Interviewer: The target is an RRM domain-containing protein from Bilateria, and its sequence is: MDPVNMWKTSSSTTTTTTTCNENGSLQDKATSSSSDSQINCSSSTPPGPDSNKLKAILERTNYPHQVTAGQRKYGGPPADCPDTTPEIGSEIFVGRIPKDVYEDELIPLFEKIGKLWDLRLMIDPLSSQSRGYAFITYCNKEDAQKAVQEVS
The starting binder is a nanobody, numbered in order along its chain: QVQLVESGGGLVQAGGSLRLSCAASGRTISLYDMGWFRQAQGKEREFVATIDWNGGITYYTNSVKGRFTISRDDATNTVYLQMNSLKPEDTAIYYCAAILLIIRSEGEPTFIPMYWGQGTQVTVSS

The two are predicted to dock like this:
């Protein structure tokens, strides 16, 4: 009944630790270079997407995919999108994404709503760990509206 | 992947109570916002209740406020829905879900289920 309350509450309760959880009692200042062979960053989950799932998605869609400073980017512009520049209102913001969820799972989920123009999962440029939020742009503004209006 | 398994459904008389459980495996739910949804025969699946990842914020659809309580126990990787004062219109398949928060630059945020359980039937007889 009070949808405004959900928005405010969700925004105010998000407290994210920017560092990898492995830095609790450890002083791992030496993680700046190579992946260590004994104790990898103590992520109990994969540090990135499932490579087989992502490969299958990319083969199916032919969308470009790149990891740049600060983001894992999928798409844009697709050859099939009728506009080269999506309209204002075609982008949605997804917050509080679990840090073990990557674009291999996000892409199929949001594709069900409409054709994606791009999807950008934000990452820490130093650690490459997910920052827990993503920007998703649809080819059509109507699909972005549908994404934010549906509950299920 | 996360697997969600609901239990605790069944047949109950109107006015009675049931407690649904949602056991998660594959990943810890301490990273996840969670929710309960339900689907009555011939109707679309609808939101019932949500609880945020740190347990501080809950939200309920109006028809269940004051009767249903969502809770979580991250030590056992489980989410609960306590259902009191049940009515025949609460009859449905109840689904546990892990959800994502969608925030627009304008307007109110919403959420979308990411993973679903298989569901548990709740039937309330008059």
């Amino acid at each position: 009944m009070d949808p405004v309350n959900m928005w405010k509450t969700s925004s105010s309760t998000t407290t994210t630790t920017t560092t990898c959880n492995e830095n609790g009692s450890l002083q791992d200042k030496a993680t700046s270079s190579s992946s260590d062979s004994q104790i990898n960053c103590s992520s109990s989950t994969p540090p990135g997407p499932d490579s087989n799932k992502l490969k299958a998605i990319l083969e199916r869609t032919n969308y470009p995919h790149q990891v740049t400073a600060g983001q894992r980017k999928y798409g844009g512009p697709p050859a099939d999108c009728p506009d080269t520049t999506p309209e204002i209102g075609s982008e949605i913001f997804v917050g509080r994404i679990p840090k073990d969820v990557y674009e291999d799972e996000l892409i199929p989920l949001f594709e069900k709503i409409g054709k994606l123009w791009d999807l950008r999962l934000m990452i820490d440029p130093l650690s490459s760990q997910s920052r827990g939020y993503a920007f998703i742009t649809y080819c059509n503004k109507e699909d972005a509206q549908k994404a934010v209006q549906e509950v299920s | 992947q996360v697997q969600l398994v609901e239990s605790g459904g069944g047949l109950v008389q109107a006015g009675g109570s049931l407690r649904l459980s949602c056991a998660a495996s594959g990943r810890t739910i301490s990273l996840y916002d969670m929710g309960w949804f339900r689907q009555a025969q011939g109707k679309e699946r609808e939101f019932v209740a949500t609880i945020d990842w740190n347990g501080g914020i809950t939200y309920y659809t109006n028809s269940v406020k004051g009767r249903f309580t969502i809770s979580r126990d991250d030590a056992t990787n489980t989410v609960y829905l306590q259902m009191n004062s049940l009515k025949p219109e609460d009859t449905a398949i109840y689904y546990c879900a892990a959800i994502l928060l969608i925030i627009r630059s304008e307007g109110e945020p919403t959420f979308i289920p990411m993973y679903w359980g298989q569901g548990t039937q709740v039937t309330v007889s008059s």
Structures and outcomes here are all computed, not measured, so real binding may differ.

Interviewer: Start with L31T. Leu31 is in the binder's CDR1, only just touching the target's Pro98 and Asp100. Can you tell me whether binding gets worse or better with this variant?

Designer: Better, most likely, so L31T is carried forward. Thr31 has no lasting contact with the target in the model, and the whole pose shifts a little. The contacts don't explain the gain.

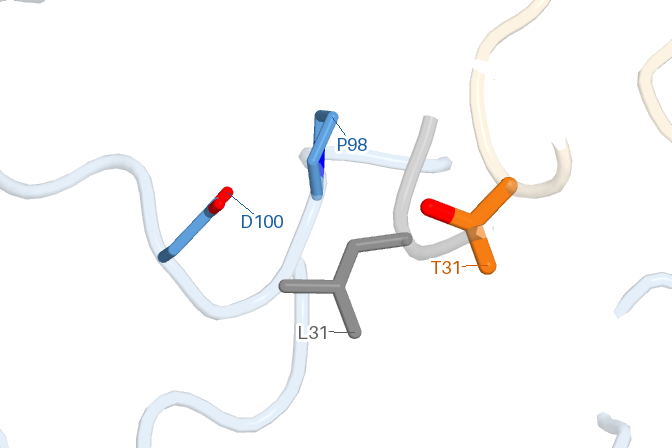
L31T, with the old side chain in gray, the new one in orange and the target's Pro98 and Asp100 in blue. Dashes in these pictures mark polar contacts in a single prediction; a bond that most other predictions lack is treated as absent in the text.

Interviewer: Next, Y32W + M114S. Tyr32, in CDR1, packs against the target's Pro98 and hydrogen-bonds to Asp100. Met114, in CDR3, packs on Pro98, Val101 and Leu109. Is this version a better binder than the best design so far?

Designer: No, it's predicted to be a much poorer one, and the best design stays as it was. The model gives no pose worth trusting, so there are no new contacts to read. Swapping Met114 for a small, polar serine probably gives up greasy contact, but the two mutations come together, and the blame can't be divided.

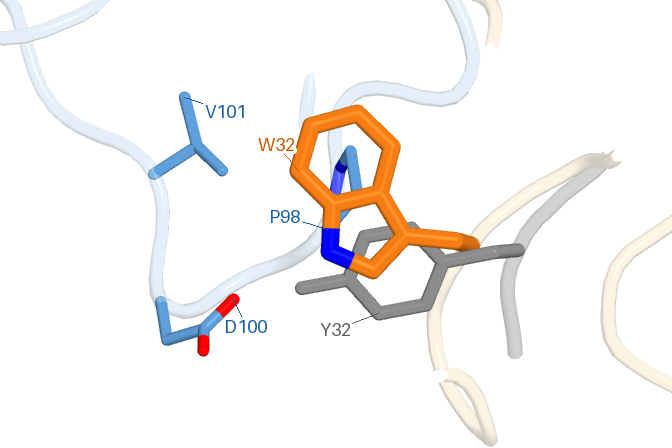
Y32W, near the target's Pro98, Asp100 and Val101.

Interviewer: True or false: with L100F, the binder no longer binds as well as the best design so far? Leu100 is in CDR3, packed among the target's Val94, Ile97 and Phe110.

Designer: True; it's expected to bind far less well, so Leu100 stays. Again the predicted pose is too uncertain to interpret. Phenylalanine is just as greasy as leucine but bulkier, so size may be the problem.

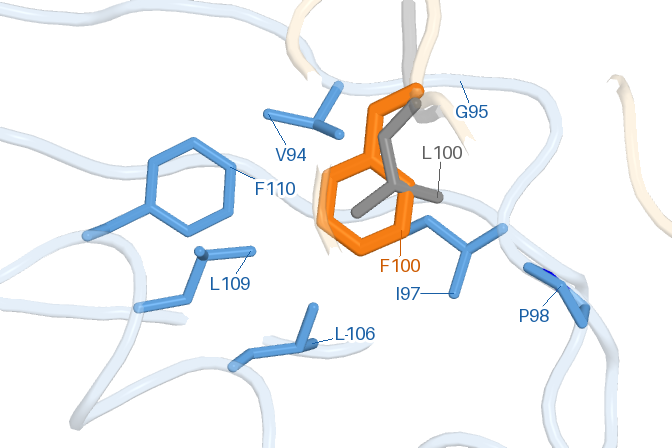
L100F, near the target's Val94, Ile97, Leu109 and Phe110.

Interviewer: Now I103Y + R104D, neighbors in CDR3. Ile103 packs on the target's Phe93 and pairs with it backbone to backbone. Arg104 only brushes Ile92, Ala144 and Gln145. Has this version improved binding over the best design so far?

Designer: No, binding is predicted to be about on a par, and neither mutation is kept. Tyr103 keeps the backbone pairing and the packing on Phe93, and adds Val4. Asp104 now rests on Val148. The backbone hydrogen bond doesn't depend on the side chain, which may be why position 103 takes the change calmly.

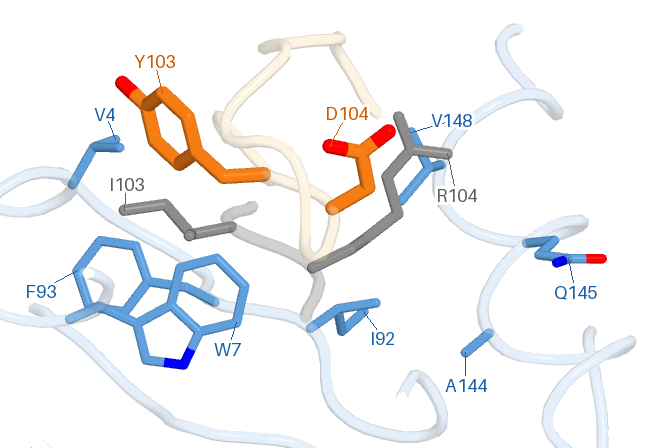
I103Y and R104D, near the target's Val4, Phe93, Ala144 and Val148.

Interviewer: Estimate whether L101G + E108L improves, impairs or maintains binding. Both are in CDR3. Leu101 packs on the target's Gly95 and shares a backbone-to-backbone hydrogen bond with it, while Glu108 has no lasting contact.

Designer: Likely impairs, and by a wide margin, so both are dropped. Gly101 loses that hydrogen bond and merely grazes the strand, and Leu108 finds no partner. The pose shifts too: the binder's Leu100 leaves Val94 and Ile97 for Val101, Leu106 and Leu109. Glycine has no side chain to pack and makes a loop more flexible, which may contribute, though the pair was never split.

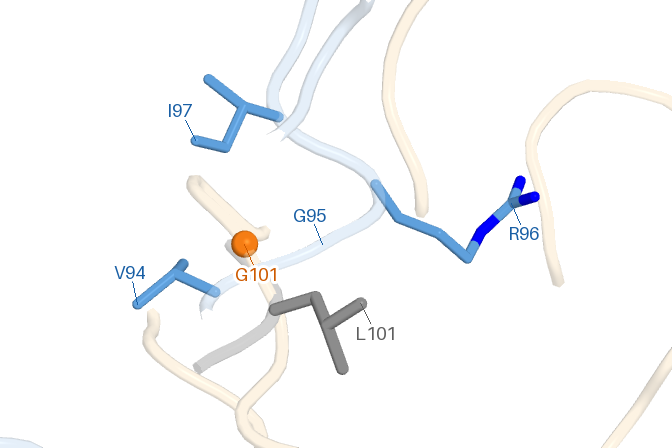
L101G, with the old binder laid onto the new pose, near the target's Val94, Gly95, Arg96 and Ile97.

Interviewer: Back to Leu100, still set against the target's Val94, Ile97 and Phe110. Does binding get worse or better with the L100Y variant?

Designer: Worse, most likely, so leucine stays. Tyr100 packs on the target's Trp7 instead, in a different pose. A larger side chain with a polar hydroxyl probably suits that greasy spot poorly.

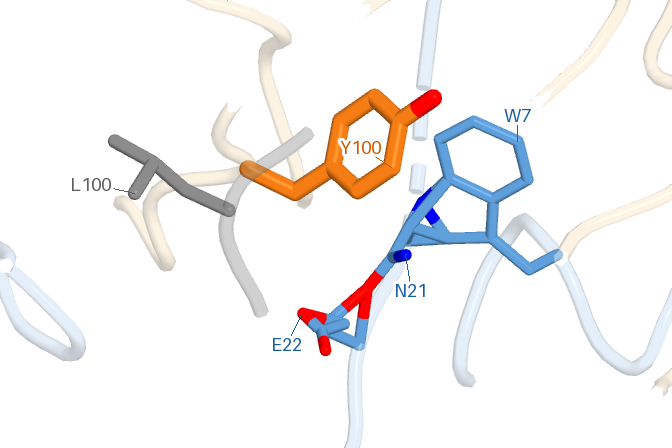
L100Y, with the old binder laid onto the new pose, near the target's Trp7, Asn21 and Glu22.

Interviewer: My next one is Y32F + L100F. Tyr32 packs on the target's Pro98 and hydrogen-bonds to Asp100, and Leu100 has the same three neighbors as before. Is this a better binder than the best design so far?

Designer: No, it's predicted to be a far poorer binder, and nothing is carried forward. The model doesn't settle on a trustworthy pose. Y32F removes the hydroxyl, and with it the side chain's means of hydrogen bonding to Asp100. But L100F alone was already predicted to do great harm, so this pair says little about position 32.

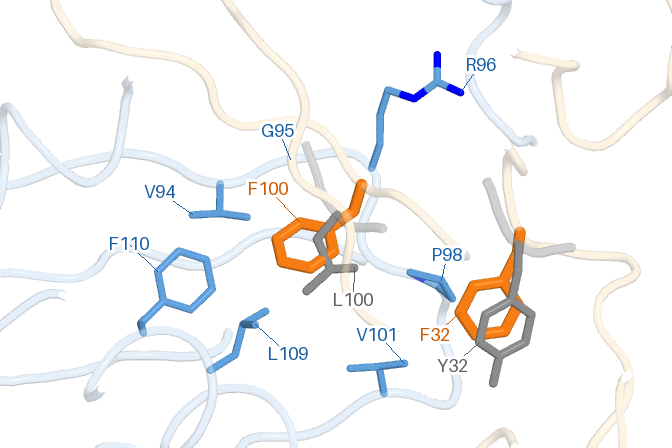
Y32F and L100F, near the target's Val94, Pro98, Val101 and Phe110.

Interviewer: True or false: with I57Y + Y59G, the binder no longer binds as well as the best design so far? Both residues are in CDR2, and in the current pose neither has a lasting contact with the target.

Designer: False; it's expected to bind about as well, though no better, so the best design is unchanged. Tyr57 and Gly59 don't make lasting contacts either, even though the pose shifts. Changes this large probably pass quietly because the target isn't leaning on either side chain.

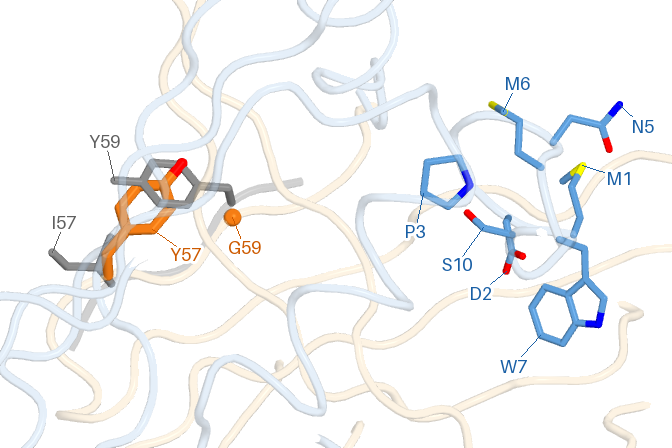
I57Y and Y59G, with the target's Met1, Asp2 and Met6 among the nearest residues.

Interviewer: Then I112F, in CDR3. Ile112 packs on the target's Leu109 and Phe110. Compared with the best design so far, has this version improved binding?

Designer: Yes, binding is predicted to improve, and I112F joins L31T in the best design. Phe112 keeps both of those contacts and adds Ile113. The larger aromatic ring likely covers more of this greasy helix face.

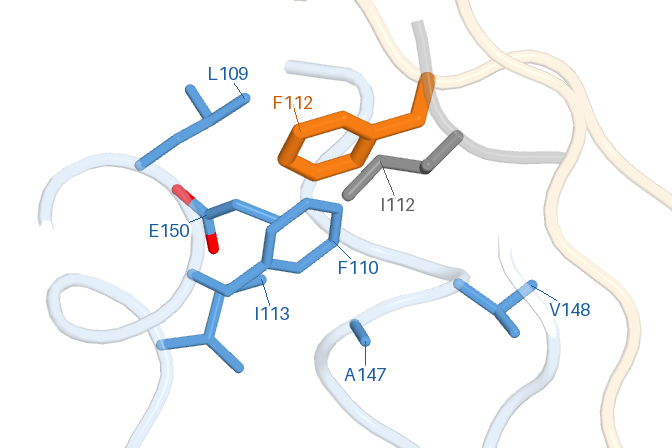
I112F, near the target's Leu109, Phe110 and Ile113.

Interviewer: Estimate whether I57R improves, impairs or maintains binding. Ile57, in CDR2, still has no lasting contact with the target.

Designer: Likely maintains, so it isn't adopted. Arg57 doesn't reach the target either. Elsewhere in the model, the binder's Asn54 gains a hydrogen bond to Arg96, and its Arg104 gains one to the backbone of Gly89, yet the prediction is no better for them. The contacts don't say why.

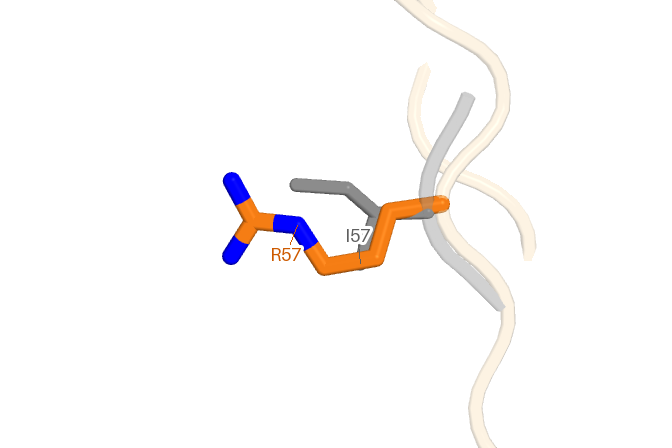
I57R, with the old binder laid onto the new pose; no target residue is close enough to be drawn.

Interviewer: What about W53Y? Trp53, in CDR2, lies at the edge of the target's Arg96 with only slight contact. Does binding get worse or better?

Designer: Most likely neither, so tryptophan remains. Tyr53 touches Arg96 just as lightly. One aromatic ring replaces another where little contact was at stake, which probably explains the flat result.

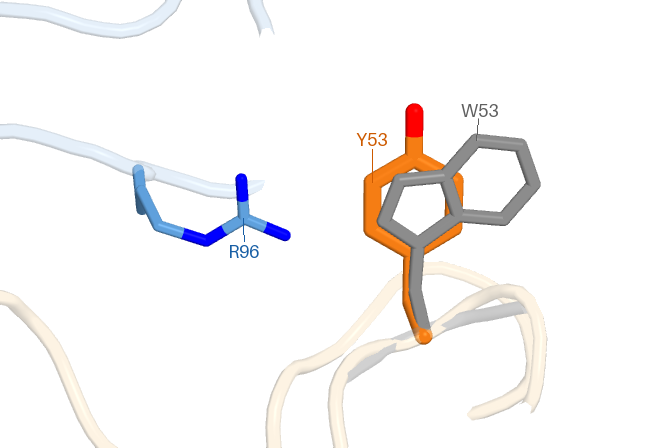
W53Y, with the old binder laid onto the new pose, near the target's Arg96.

Interviewer: Now S105Y + M114Y, both in CDR3. Ser105 skims the target's Gly89 and Glu91, while Met114 packs on Pro98, Val101 and Leu109. Is this version a better binder than the best design so far?

Designer: No, they're predicted to be roughly on par, and the best design stands. Tyr105 gains packing on Ile88, but Tyr114 keeps only Leu109 of its three partners. The binder's Arg104 also picks up a hydrogen bond to the backbone of Gly89. Gains and losses may cancel, though the pair can't show what each mutation does alone.

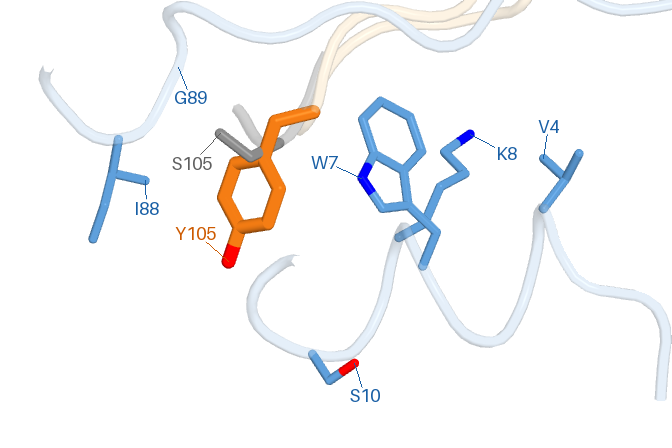
S105Y, near the target's Val4, Trp7, Ile88 and Gly89.

Interviewer: True or false: with R27F + Y32L, the binder no longer binds as well as the best design so far? Both are in CDR1. Arg27 forms salt bridges with the target's Asp100 and Glu105, and Tyr32 packs on Pro98, Asp100 and Val101 and hydrogen-bonds to Asp100.

Designer: True; it's predicted to bind far less well, and both originals stay. No reliable pose emerges. Phenylalanine has no charge to offer the two acids, and leucine can't hydrogen-bond through its side chain, so both losses plausibly matter. Their shares remain unknown.

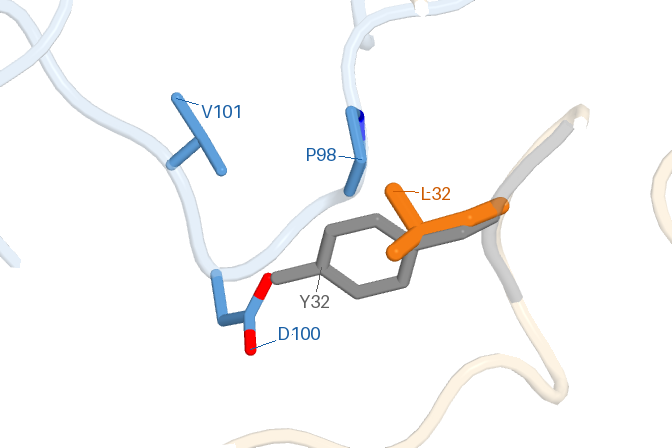
Y32L, with the variant laid onto the earlier design's pose, near the target's Pro98, Asp100 and Val101.

Interviewer: Next is R104L + F111Y, again in CDR3. Arg104 packs on the target's Gln145 and Val148, and Phe111 makes slight contact with Val151. Has this version improved binding over the best design so far?

Designer: Yes, binding is predicted to improve, and both mutations are carried forward. Leu104 holds on to Gln145 and Val148 and adds Gly89, Ile92 and Ala144, while Tyr111 touches Val151 as slightly as before. The binder's Asn54 also gains a hydrogen bond to Arg96. An uncharged, greasy side chain likely suits the patch around 104 better, but the pair was never separated, so F111Y may have a share.

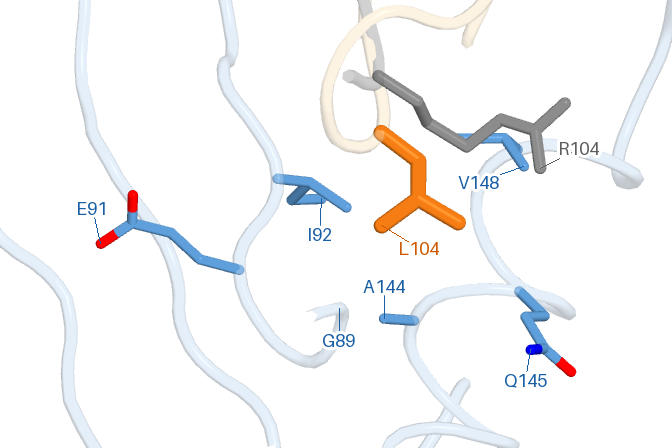
R104L, near the target's Gly89, Ile92, Ala144, Gln145 and Val148.

Interviewer: With those changes in place, estimate whether L100F improves, impairs or maintains binding. Leu100 still packs on the target's Val94, Ile97 and Phe110.

Designer: Likely impairs, so leucine stays once more. This time the pose is readable. Phe100 keeps all three partners and adds Pro98, Leu106 and Leu109, but the binder's Met114 loses Val101 and Leu109, and Asn54 loses its hydrogen bond to Arg96. The bulkier ring may be crowding its neighbors, so more contacts at one position needn't mean better binding.

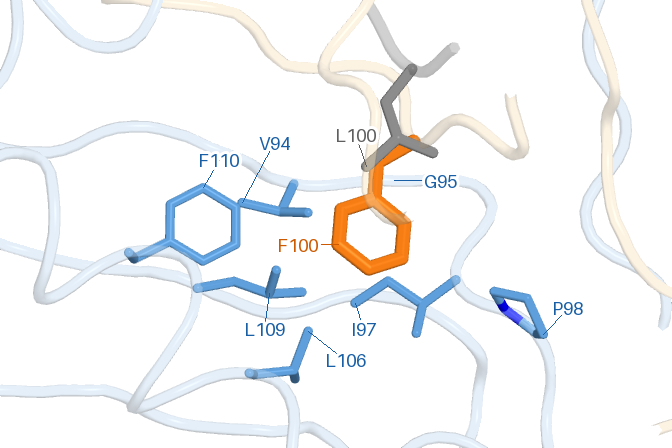
L100F in the updated design, near the target's Val94, Ile97, Pro98, Leu106 and Phe110.

Interviewer: And Y115K? Tyr115, in CDR3, hydrogen-bonds to the target's Glu105. Does binding get worse or better?

Designer: Most likely neither, so tyrosine is kept. Lys115 makes no lasting contact, despite a positive charge that could in principle suit Glu105. The binder's Thr110 also loses its hydrogen bond to the backbone of Val148. The contacts alone would suggest a loss, and they don't explain why the prediction holds level.

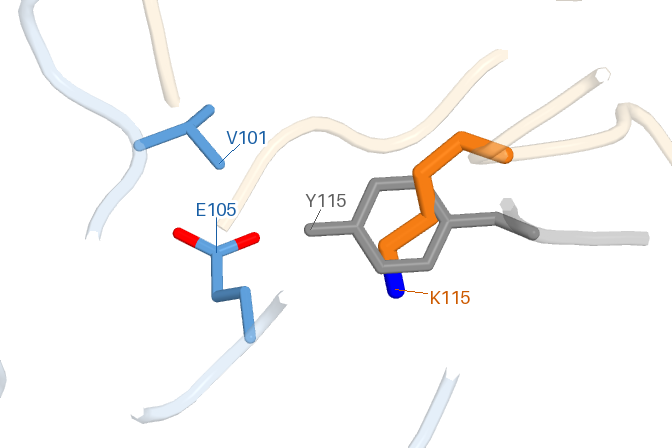
Y115K, near the target's Val101 and Glu105.

Interviewer: So which design comes out on top?

Designer: The one carrying L31T, I112F, R104L and F111Y, predicted to bind far better than the start: QVQLVESGGGLVQAGGSLRLSCAASGRTISTYDMGWFRQAQGKEREFVATIDWNGGITYYTNSVKGRFTISRDDATNTVYLQMNSLKPEDTAIYYCAAILLIILSEGEPTYFPMYWGQGTQVTVSS

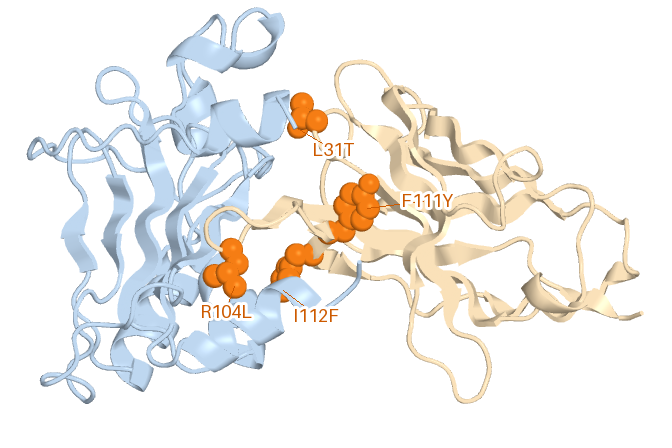
The whole final complex, with the target in pale blue, the binder in pale orange and the changed side chains as orange spheres.

Interviewer: What does this target want from a binder?

Designer: The predictions favor a greasy CDR3 flanked by well-placed charges. Position 100 wants leucine: phenylalanine and tyrosine are both predicted to lose there. Position 112 favors phenylalanine over isoleucine, against Leu109, Phe110 and Ile113. Position 104 seems to favor leucine, though that rests on a pair; aspartate there, also in a pair, brought no gain.

In CDR1, keep Arg27 facing Asp100 and Glu105, and Asp33 facing Arg96, a salt bridge no variant tested. Keep Tyr32 as well: tryptophan, phenylalanine and leucine all appeared in variants predicted to be far worse, though always with a second mutation. Threonine is favored at 31, for reasons the contacts don't show.

Avoid glycine at 101, and be wary of serine at 114, with the caution that each was tried only in a pair. Positions 53 and 57 look tolerant, as does 115, so they are freer places to vary but unlikely sources of a large gain.